# Fitting a nanobody to a TerB family protein

The surface covered by this nanobody consisted mainly of a helix bearing acidic and nonpolar side chains, together with a nearby stretch of exposed backbone. It belonged to the target, a TerB family tellurite resistance protein from Nannocystis sp. All structures were computed, and whether an edit strengthened, weakened or maintained binding was likewise decided by calculation rather than measurement.

Target sequence: MILFGAKAVTSTHATGQFYCPGCDRDGVQYEHRRSRRFVTFYYLPLIPLNVLGEYIECQVCKNTYKVEVLAADSAEHRAVEAEFQLVIKRVMILMLLADGVVADAEIEVIRRIYQRLSSVDLPAELLREEVLAAQRDGDDVLAYLERLAPMLNARGKELVIKSAFLVATADEQFQDKERQLLADIGMTLGLTTAQVHTILGPMNRT

Starting nanobody: QVQLVESGGGLVQAEGSLRLSCLVSGDLFSNYAIGWYRQAPGKQREFVARILSSGRTKYADSVRGRFTISKDNSKKTLYLQMGSLQPEDTAVYYCRLEAPIIYWGQGTQVTVSS

Co-folded model of the target and the binder:
Amino acid sequence: MILFGAKAVTSTHATGQFYCPGCDRDGVQYEHRRSRRFVTFYYLPLIPLNVLGEYIECQVCKNTYKVEVLAADSAEHRAVEAEFQLVIKRVMILMLLADGVVADAEIEVIRRIYQRLSSVDLPAELLREEVLAAQRDGDDVLAYLERLAPMLNARGKELVIKSAFLVATADEQFQDKERQLLADIGMTLGLTTAQVHTILGPMNRT
Amino acid sequence: QVQLVESGGGLVQAEGSLRLSCLVSGDLFSNYAIGWYRQAPGKQREFVARILSSGRTKYADSVRGRFTISKDNSKKTLYLQMGSLQPEDTAVYYCRLEAPIIYWGQGTQVTVSS
């Protein structure tokens, strides 16, 4: 009669996105898997014991990696990403101000997008203060992007116009003035009308 | 604090060789493509070579077969081995990190005398 034992149970500890060497592609979904010993009662793992091992599993190619595949690039990758994330936040704020009316729904859209992009909490009051400061300074989205466009690669330009689109459609209205502003943004970034339609087409179907 | 520092430029005679280096301040090679561009006097900056995070390489037609791009992830260094140099290869050579915001190095001068 054996009521107690021990066994290893592998479970998903965390998930996220990473650069997968096997797929040779960024933004790939991973699972952080952890094997842990448990004391079993009647074959049920009830009491956690020591962690036996950890690995990262790509959810596309199913290759596995040491946890260092995430950590090796964390600090420097985050620094590069953080600089661009501030650009995206600024574009979204200036897009909001181009409408001339500051709505809570649009502030919340910016907050949600930035928090997802940066993985950092952005209090709504802090964001509102940033919007008011930009409004007082009289900043203009097209002027900002005219200076910035030479500093963006193709993916950066794509993300900029996608972010502007999300703000423009935040209240589920997409008026002619906002449509014209997005076209002007596309021109300022050096994108053709066809490129803009290709970039935004999937987002516009719903 | 992303920094890109080029070195290895100089004066060389035609048909000679040089090796350029670009020290990257962080381990970014697994995340982003990185490459070499050049700007000759009076010309626009033009693409030379790129290495993807996978290690796959791409070259401008004007340098294919003469130049070799490579990287050493442990040394955080991008290389450009330039062979069969011609006076037309005279330019300032720039390292470029291909993130959404582009990062450039300061450039290193390559001069090929005839």

Residues are numbered sequentially along each chain, not by an antibody scheme. In the starting model, the binder's CDR1 loop lay against target residues E76, H77, V80 and E81. Its CDR3 loop reached target V80, E83, F84 and V87 and ran alongside M151, L152 and N153. Each variant was built from, and compared with, the current lead, initially the starting design.

## 1. N31G and A99G

Binder N31 in CDR1 rested on target H77, and the backbone of A99 in CDR3 hydrogen-bonded to target N153. The double-glycine form was predicted to grip the target far less tightly and was set aside. No reliable pose emerged. Glycine may have made the loops too flexible, although the two edits could not be judged separately.

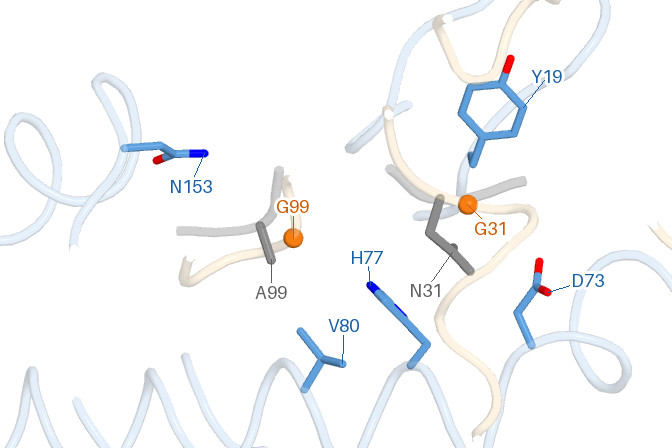
N31G and A99G overlaid on the earlier pose near target H77 and N153, with old side chains gray, new ones orange and target residues blue. These views use one predicted model apiece and draw its polar contacts as dashes; the description keeps to bonds found in a majority of the models.

## 2. D27I and Y103L

Binder D27 in CDR1 had no consistent contact, whereas Y103 in CDR3 packed against target V80 and E83 and hydrogen-bonded to E83. The binder with both edits was expected to bind far less avidly than the current lead. It could not be placed with confidence. Leucine cannot supply tyrosine's hydrogen bond, a plausible cause, but D27I may also have contributed.

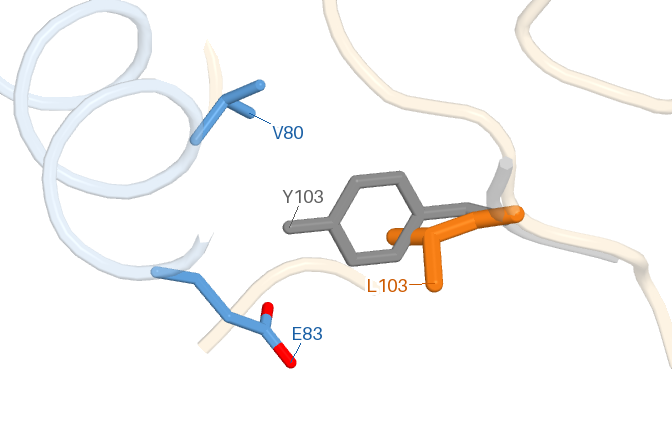
Y103L overlaid on the earlier pose beside target V80 and E83.

## 3. Y32L and I101W

Binder Y32 in CDR1 hydrogen-bonded to target H77 and E81 and lay against H77 and V80. I101 in CDR3 touched target E83, F84 and V87. The predicted affinity conferred by this pair trailed that of the current lead by a wide margin, and the pose became uncertain. Either the lost hydroxyl or the bulk of tryptophan could have been responsible.

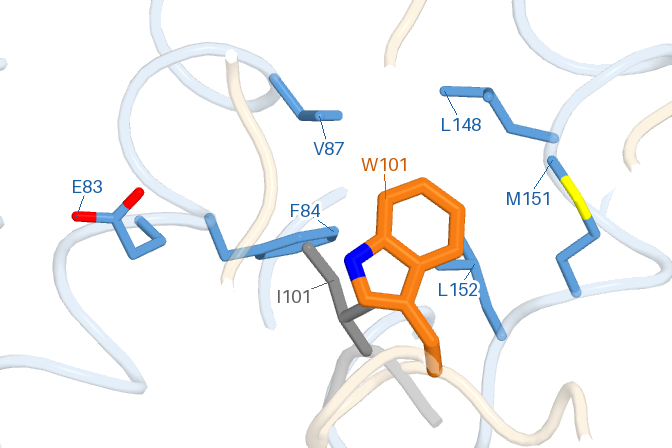
I101W among target E83, F84, V87, M151 and L152.

## 4. S54Y

Binder S54, in CDR2, made no lasting contact with the target. The S54Y form was predicted to hold the target much less tightly. No dependable pose was found, and the contacts offered no explanation.

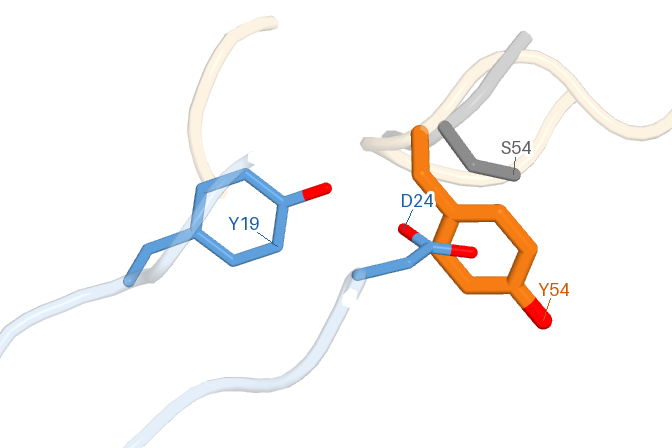
S54Y overlaid on the earlier pose near target Y19 and D24.

## 5. N31K and I102L

Binder N31 leaned on target H77. I102 in CDR3 packed along target M151, L152 and N153, with a backbone-to-backbone hydrogen bond to M151. The binder with these edits was expected to bind more avidly, and it became the current lead.

K31 stayed against H77 and added salt bridges to target D73 and E81, while L102 kept the contacts of isoleucine. Elsewhere, the backbone of binder D27 gained a hydrogen bond to H77, and Y32 stopped packing on that histidine. A positive charge between two carboxylates was the likeliest benefit, but neither edit was tested alone.

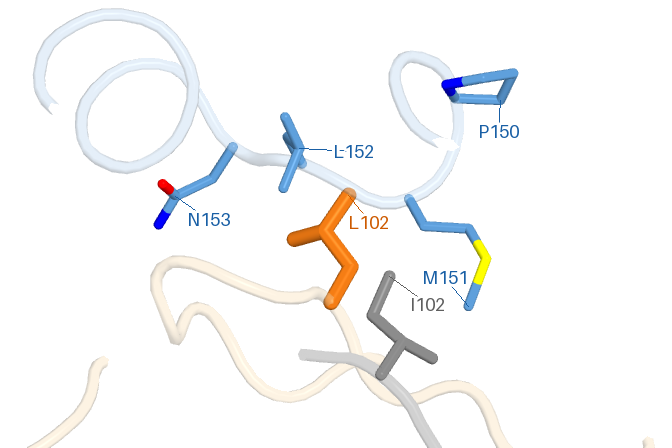
I102L beside target P150, M151, L152 and N153.

## 6. E98D

Binder E98 in CDR3 hydrogen-bonded to target N153 through its backbone. The computed affinity conferred by E98D exceeded that of the current lead, and the edit was carried forward. D98 kept the backbone bond and added a side-chain hydrogen bond to N153. Aspartate has the same charge but is one carbon shorter, which probably placed its carboxylate better for the asparagine.

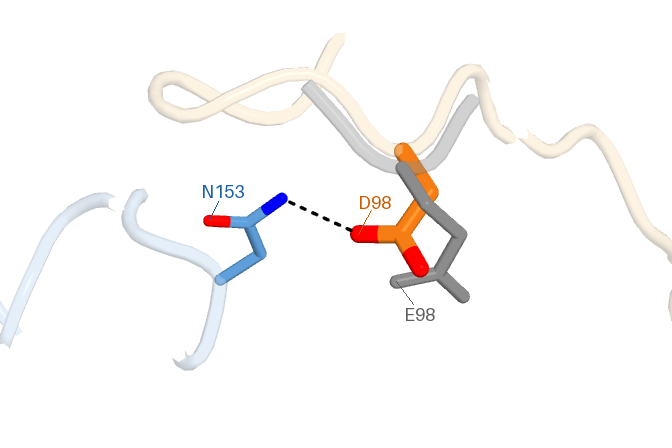
E98D beside target N153.

## 7. Y103F

This edit removed only the hydroxyl of binder Y103, the residue that packed on target V80 and E83 and hydrogen-bonded to E83. The Y103F form was predicted to grip far less tightly and was dropped. The pose shifted, F103 touched only V80, and binder I101 lost target V87. The ring alone seemed insufficient, suggesting that the bond to E83 helped to position CDR3.

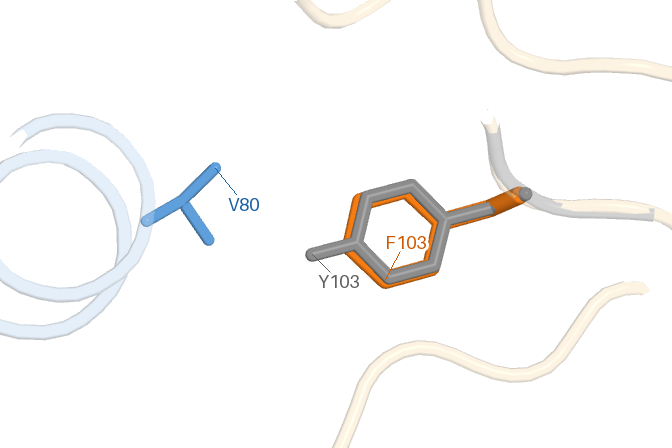
Y103F near target V80, with the earlier binder overlaid on the new pose.

## 8. S30R

In the current lead, binder S30 in CDR1 rested against target D26. The binder with S30R was expected to bind more avidly, and it took over as the current lead. R30 formed a salt bridge with target D73 and packed on H77. Its length and positive charge probably let it reach an acid that serine could not, joining K31 at D73.

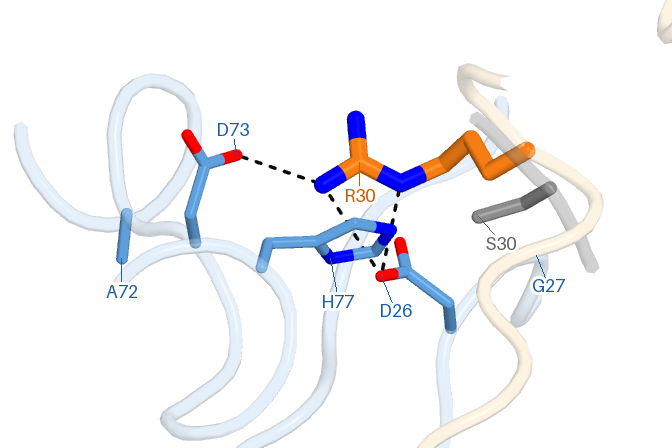
S30R near target D26, D73 and H77.

## 9. L28I and I101T

Binder L28 in CDR1 packed on target E76 and H77, and I101 on target E83 and F84. The modelled affinity of the double variant fell far below that of the current lead, with no trustworthy pose. Isoleucine branches closer to the backbone than leucine, and threonine is smaller and more polar than isoleucine, so either edit could have spoiled the packing.

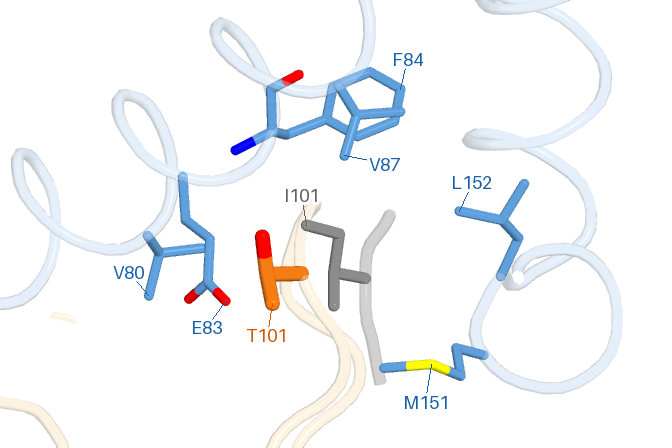
I101T overlaid on the earlier pose near target E83, F84 and V87.

## 10. R30L and A99N

Binder R30 paired with target D73 and touched H77, while the A99 backbone bonded to target N153. This form was predicted to grip much less tightly and was not kept.

L30 made no stable contact. N99 kept the backbone bond and reached target V80, and binder Y32 gained a hydrogen bond to target E81, but D98 lost its backbone bond to N153. The missing salt bridge, disturbance of CDR3, or both apparently outweighed the new contacts.

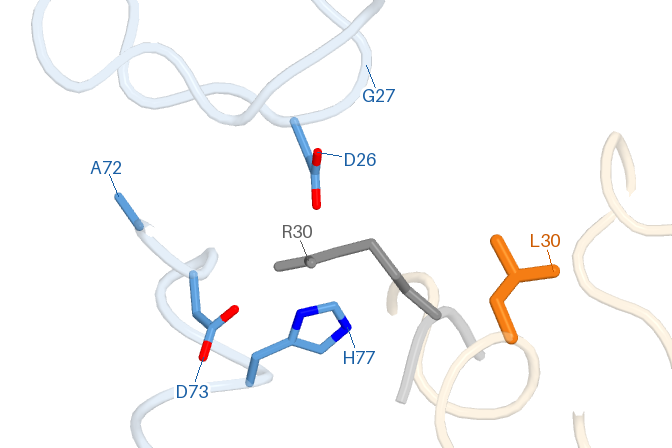
R30L near target D26, D73 and H77.

## 11. G26Y and Y32K

In CDR1, binder G26 only grazed target D26 and E76, and Y32 packed on target V80. The binder with both edits was expected to bind far less avidly than the current lead. Y26 settled against E76, but K32 found no steady partner and K31 lost its salt bridge to target E81. Although the edits were not separated, the result suggested that positive charge did not help everywhere near this acidic surface.

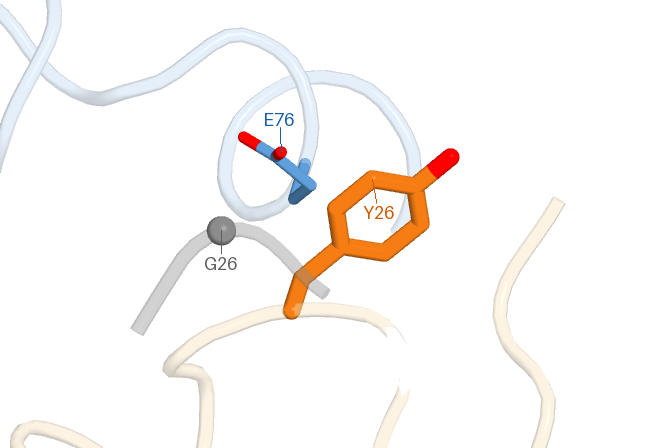
G26Y beside target E76.

## 12. Y103E

Binder Y103 still lay on target V80 and hydrogen-bonded to E83. The predicted affinity conferred by Y103E lagged far behind that of the current lead. The pose moved, and E103 had no persistent contact. Like phenylalanine and leucine, glutamate could not replace the hydroxyl as a donor, and it was probably also repelled by E83.

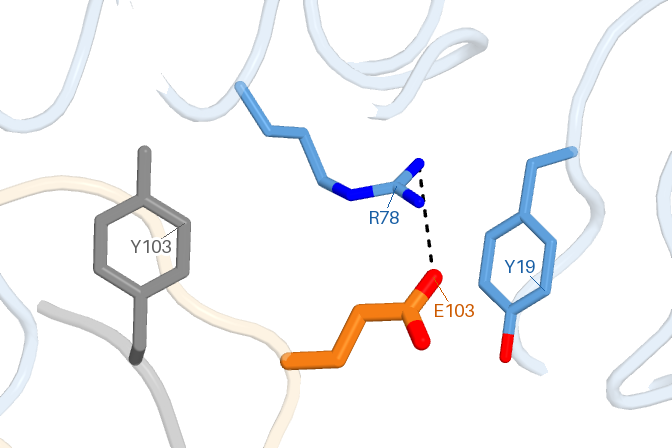
Y103E with target Y19 and R78, the earlier binder overlaid on the new pose.

## 13. I101D

Binder I101 packed against target E83 and F84. The I101D form was predicted to grip far less tightly, and no convincing pose remained. Aspartate would put a negative charge beside E83 and offer little nonpolar surface to F84. Together with the tryptophan and threonine variants, which each carried another edit, this pointed to a preference for a medium-sized hydrophobic residue.

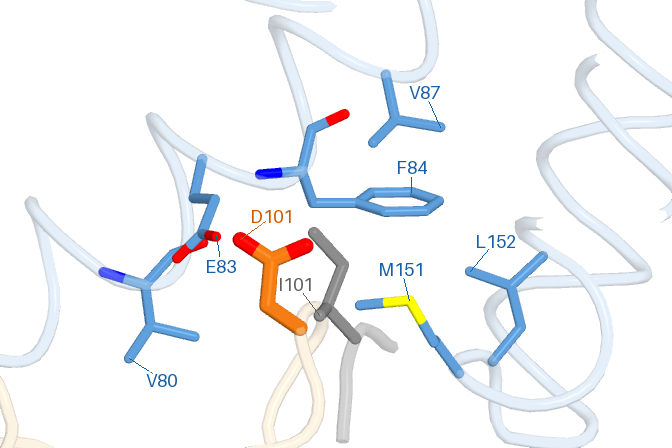
I101D overlaid on the earlier pose near target E83, F84 and V87.

## 14. L28Y

Binder L28 sat against target E76 and H77. The binder with L28Y was expected to bind less avidly, so the current lead stood. Y28 touched E76 and V80 but not H77, and binder Y103 lost its packing on V80. The larger ring may have intruded on a surface that Y103 had used.

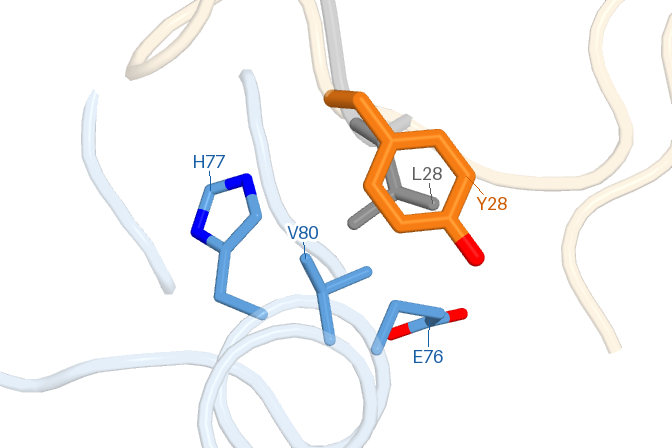
L28Y beside target E76, H77 and V80.

## 15. D27V

In the current lead, binder D27 lay against target D26. The computed affinity conferred by D27V trailed far behind. The pose shifted: V27 met target V80, and binder L28 moved from target E76 to D73. Binder K31 gained a hydrogen bond to target H77, and binder K76 a salt bridge to target E76. These contacts did not explain the decline, but aspartate may have supported the shape of CDR1 in a way that valine, and perhaps isoleucine earlier, could not.

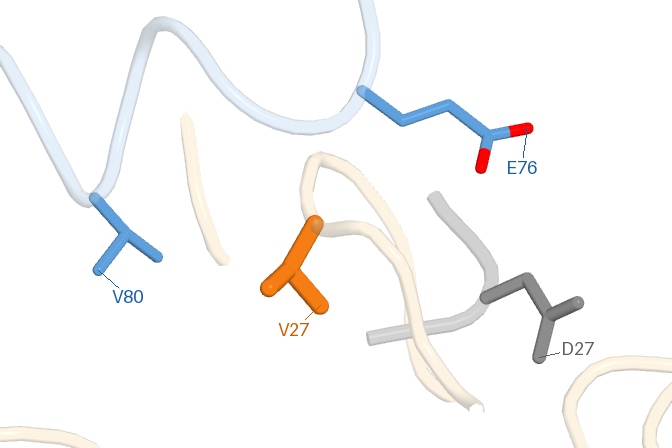
D27V near target E76 and V80, with the earlier binder overlaid on the new pose.

## 16. L28I

Binder L28, which packed on target E76 and H77, was this time changed to isoleucine without another edit. The L28I form was predicted to grip less tightly and was not retained.

I28 touched the same residues, and binder D27 gained a hydrogen bond to the backbone of target D26, so the contacts did not account for the loss. Leucine's shape may simply have fitted better. The decline was smaller than with L28I and I101T together, implying that threonine had added to the damage.

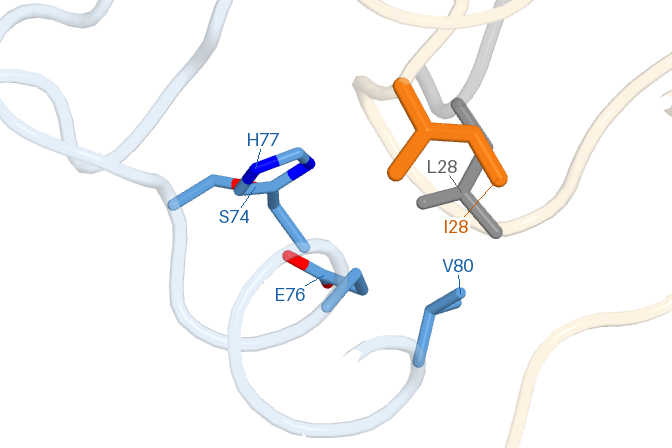
L28I beside target E76, H77 and V80.

## What the target favored

The best design was variant 8, carrying S30R, N31K, E98D and I102L. It had a confidently modelled interface and was predicted to bind far better than the starting nanobody.

Final sequence: QVQLVESGGGLVQAEGSLRLSCLVSGDLFRKYAIGWYRQAPGKQREFVARILSSGRTKYADSVRGRFTISKDNSKKTLYLQMGSLQPEDTAVYYCRLDAPILYWGQGTQVTVSS

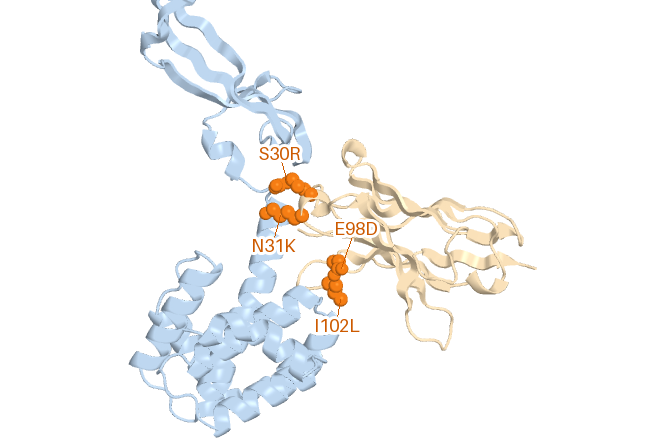
The final complex, with the target pale blue, the binder pale orange and side chains differing from the start shown as orange spheres.

In CDR1, the predictions favored long, positive side chains at binder positions 30 and 31, facing target D73 and, for K31, E81. They also favored keeping D27, L28 against target E76 and H77, and Y32 against target V80.

In CDR3, they favored a short acid at 98 for target N153, isoleucine at 101 against target E83 and F84, and tyrosine at 103, with its ring on target V80 and its hydroxyl bonded to E83. The backbones of binder D98, A99, P100 and L102 supplied hydrogen bonds to target N153 and M151, and either leucine or isoleucine made the contacts at 102.

The predictions argued against acids at binder 101 or 103, loss of the Y103 hydroxyl, valine at 27, tyrosine or isoleucine at 28, and tyrosine at 54. Glycines at 31 and 99, and replacements of Y32, also fared poorly, though only in paired edits. Added contacts tended to help when the existing pose and its contacts were largely preserved.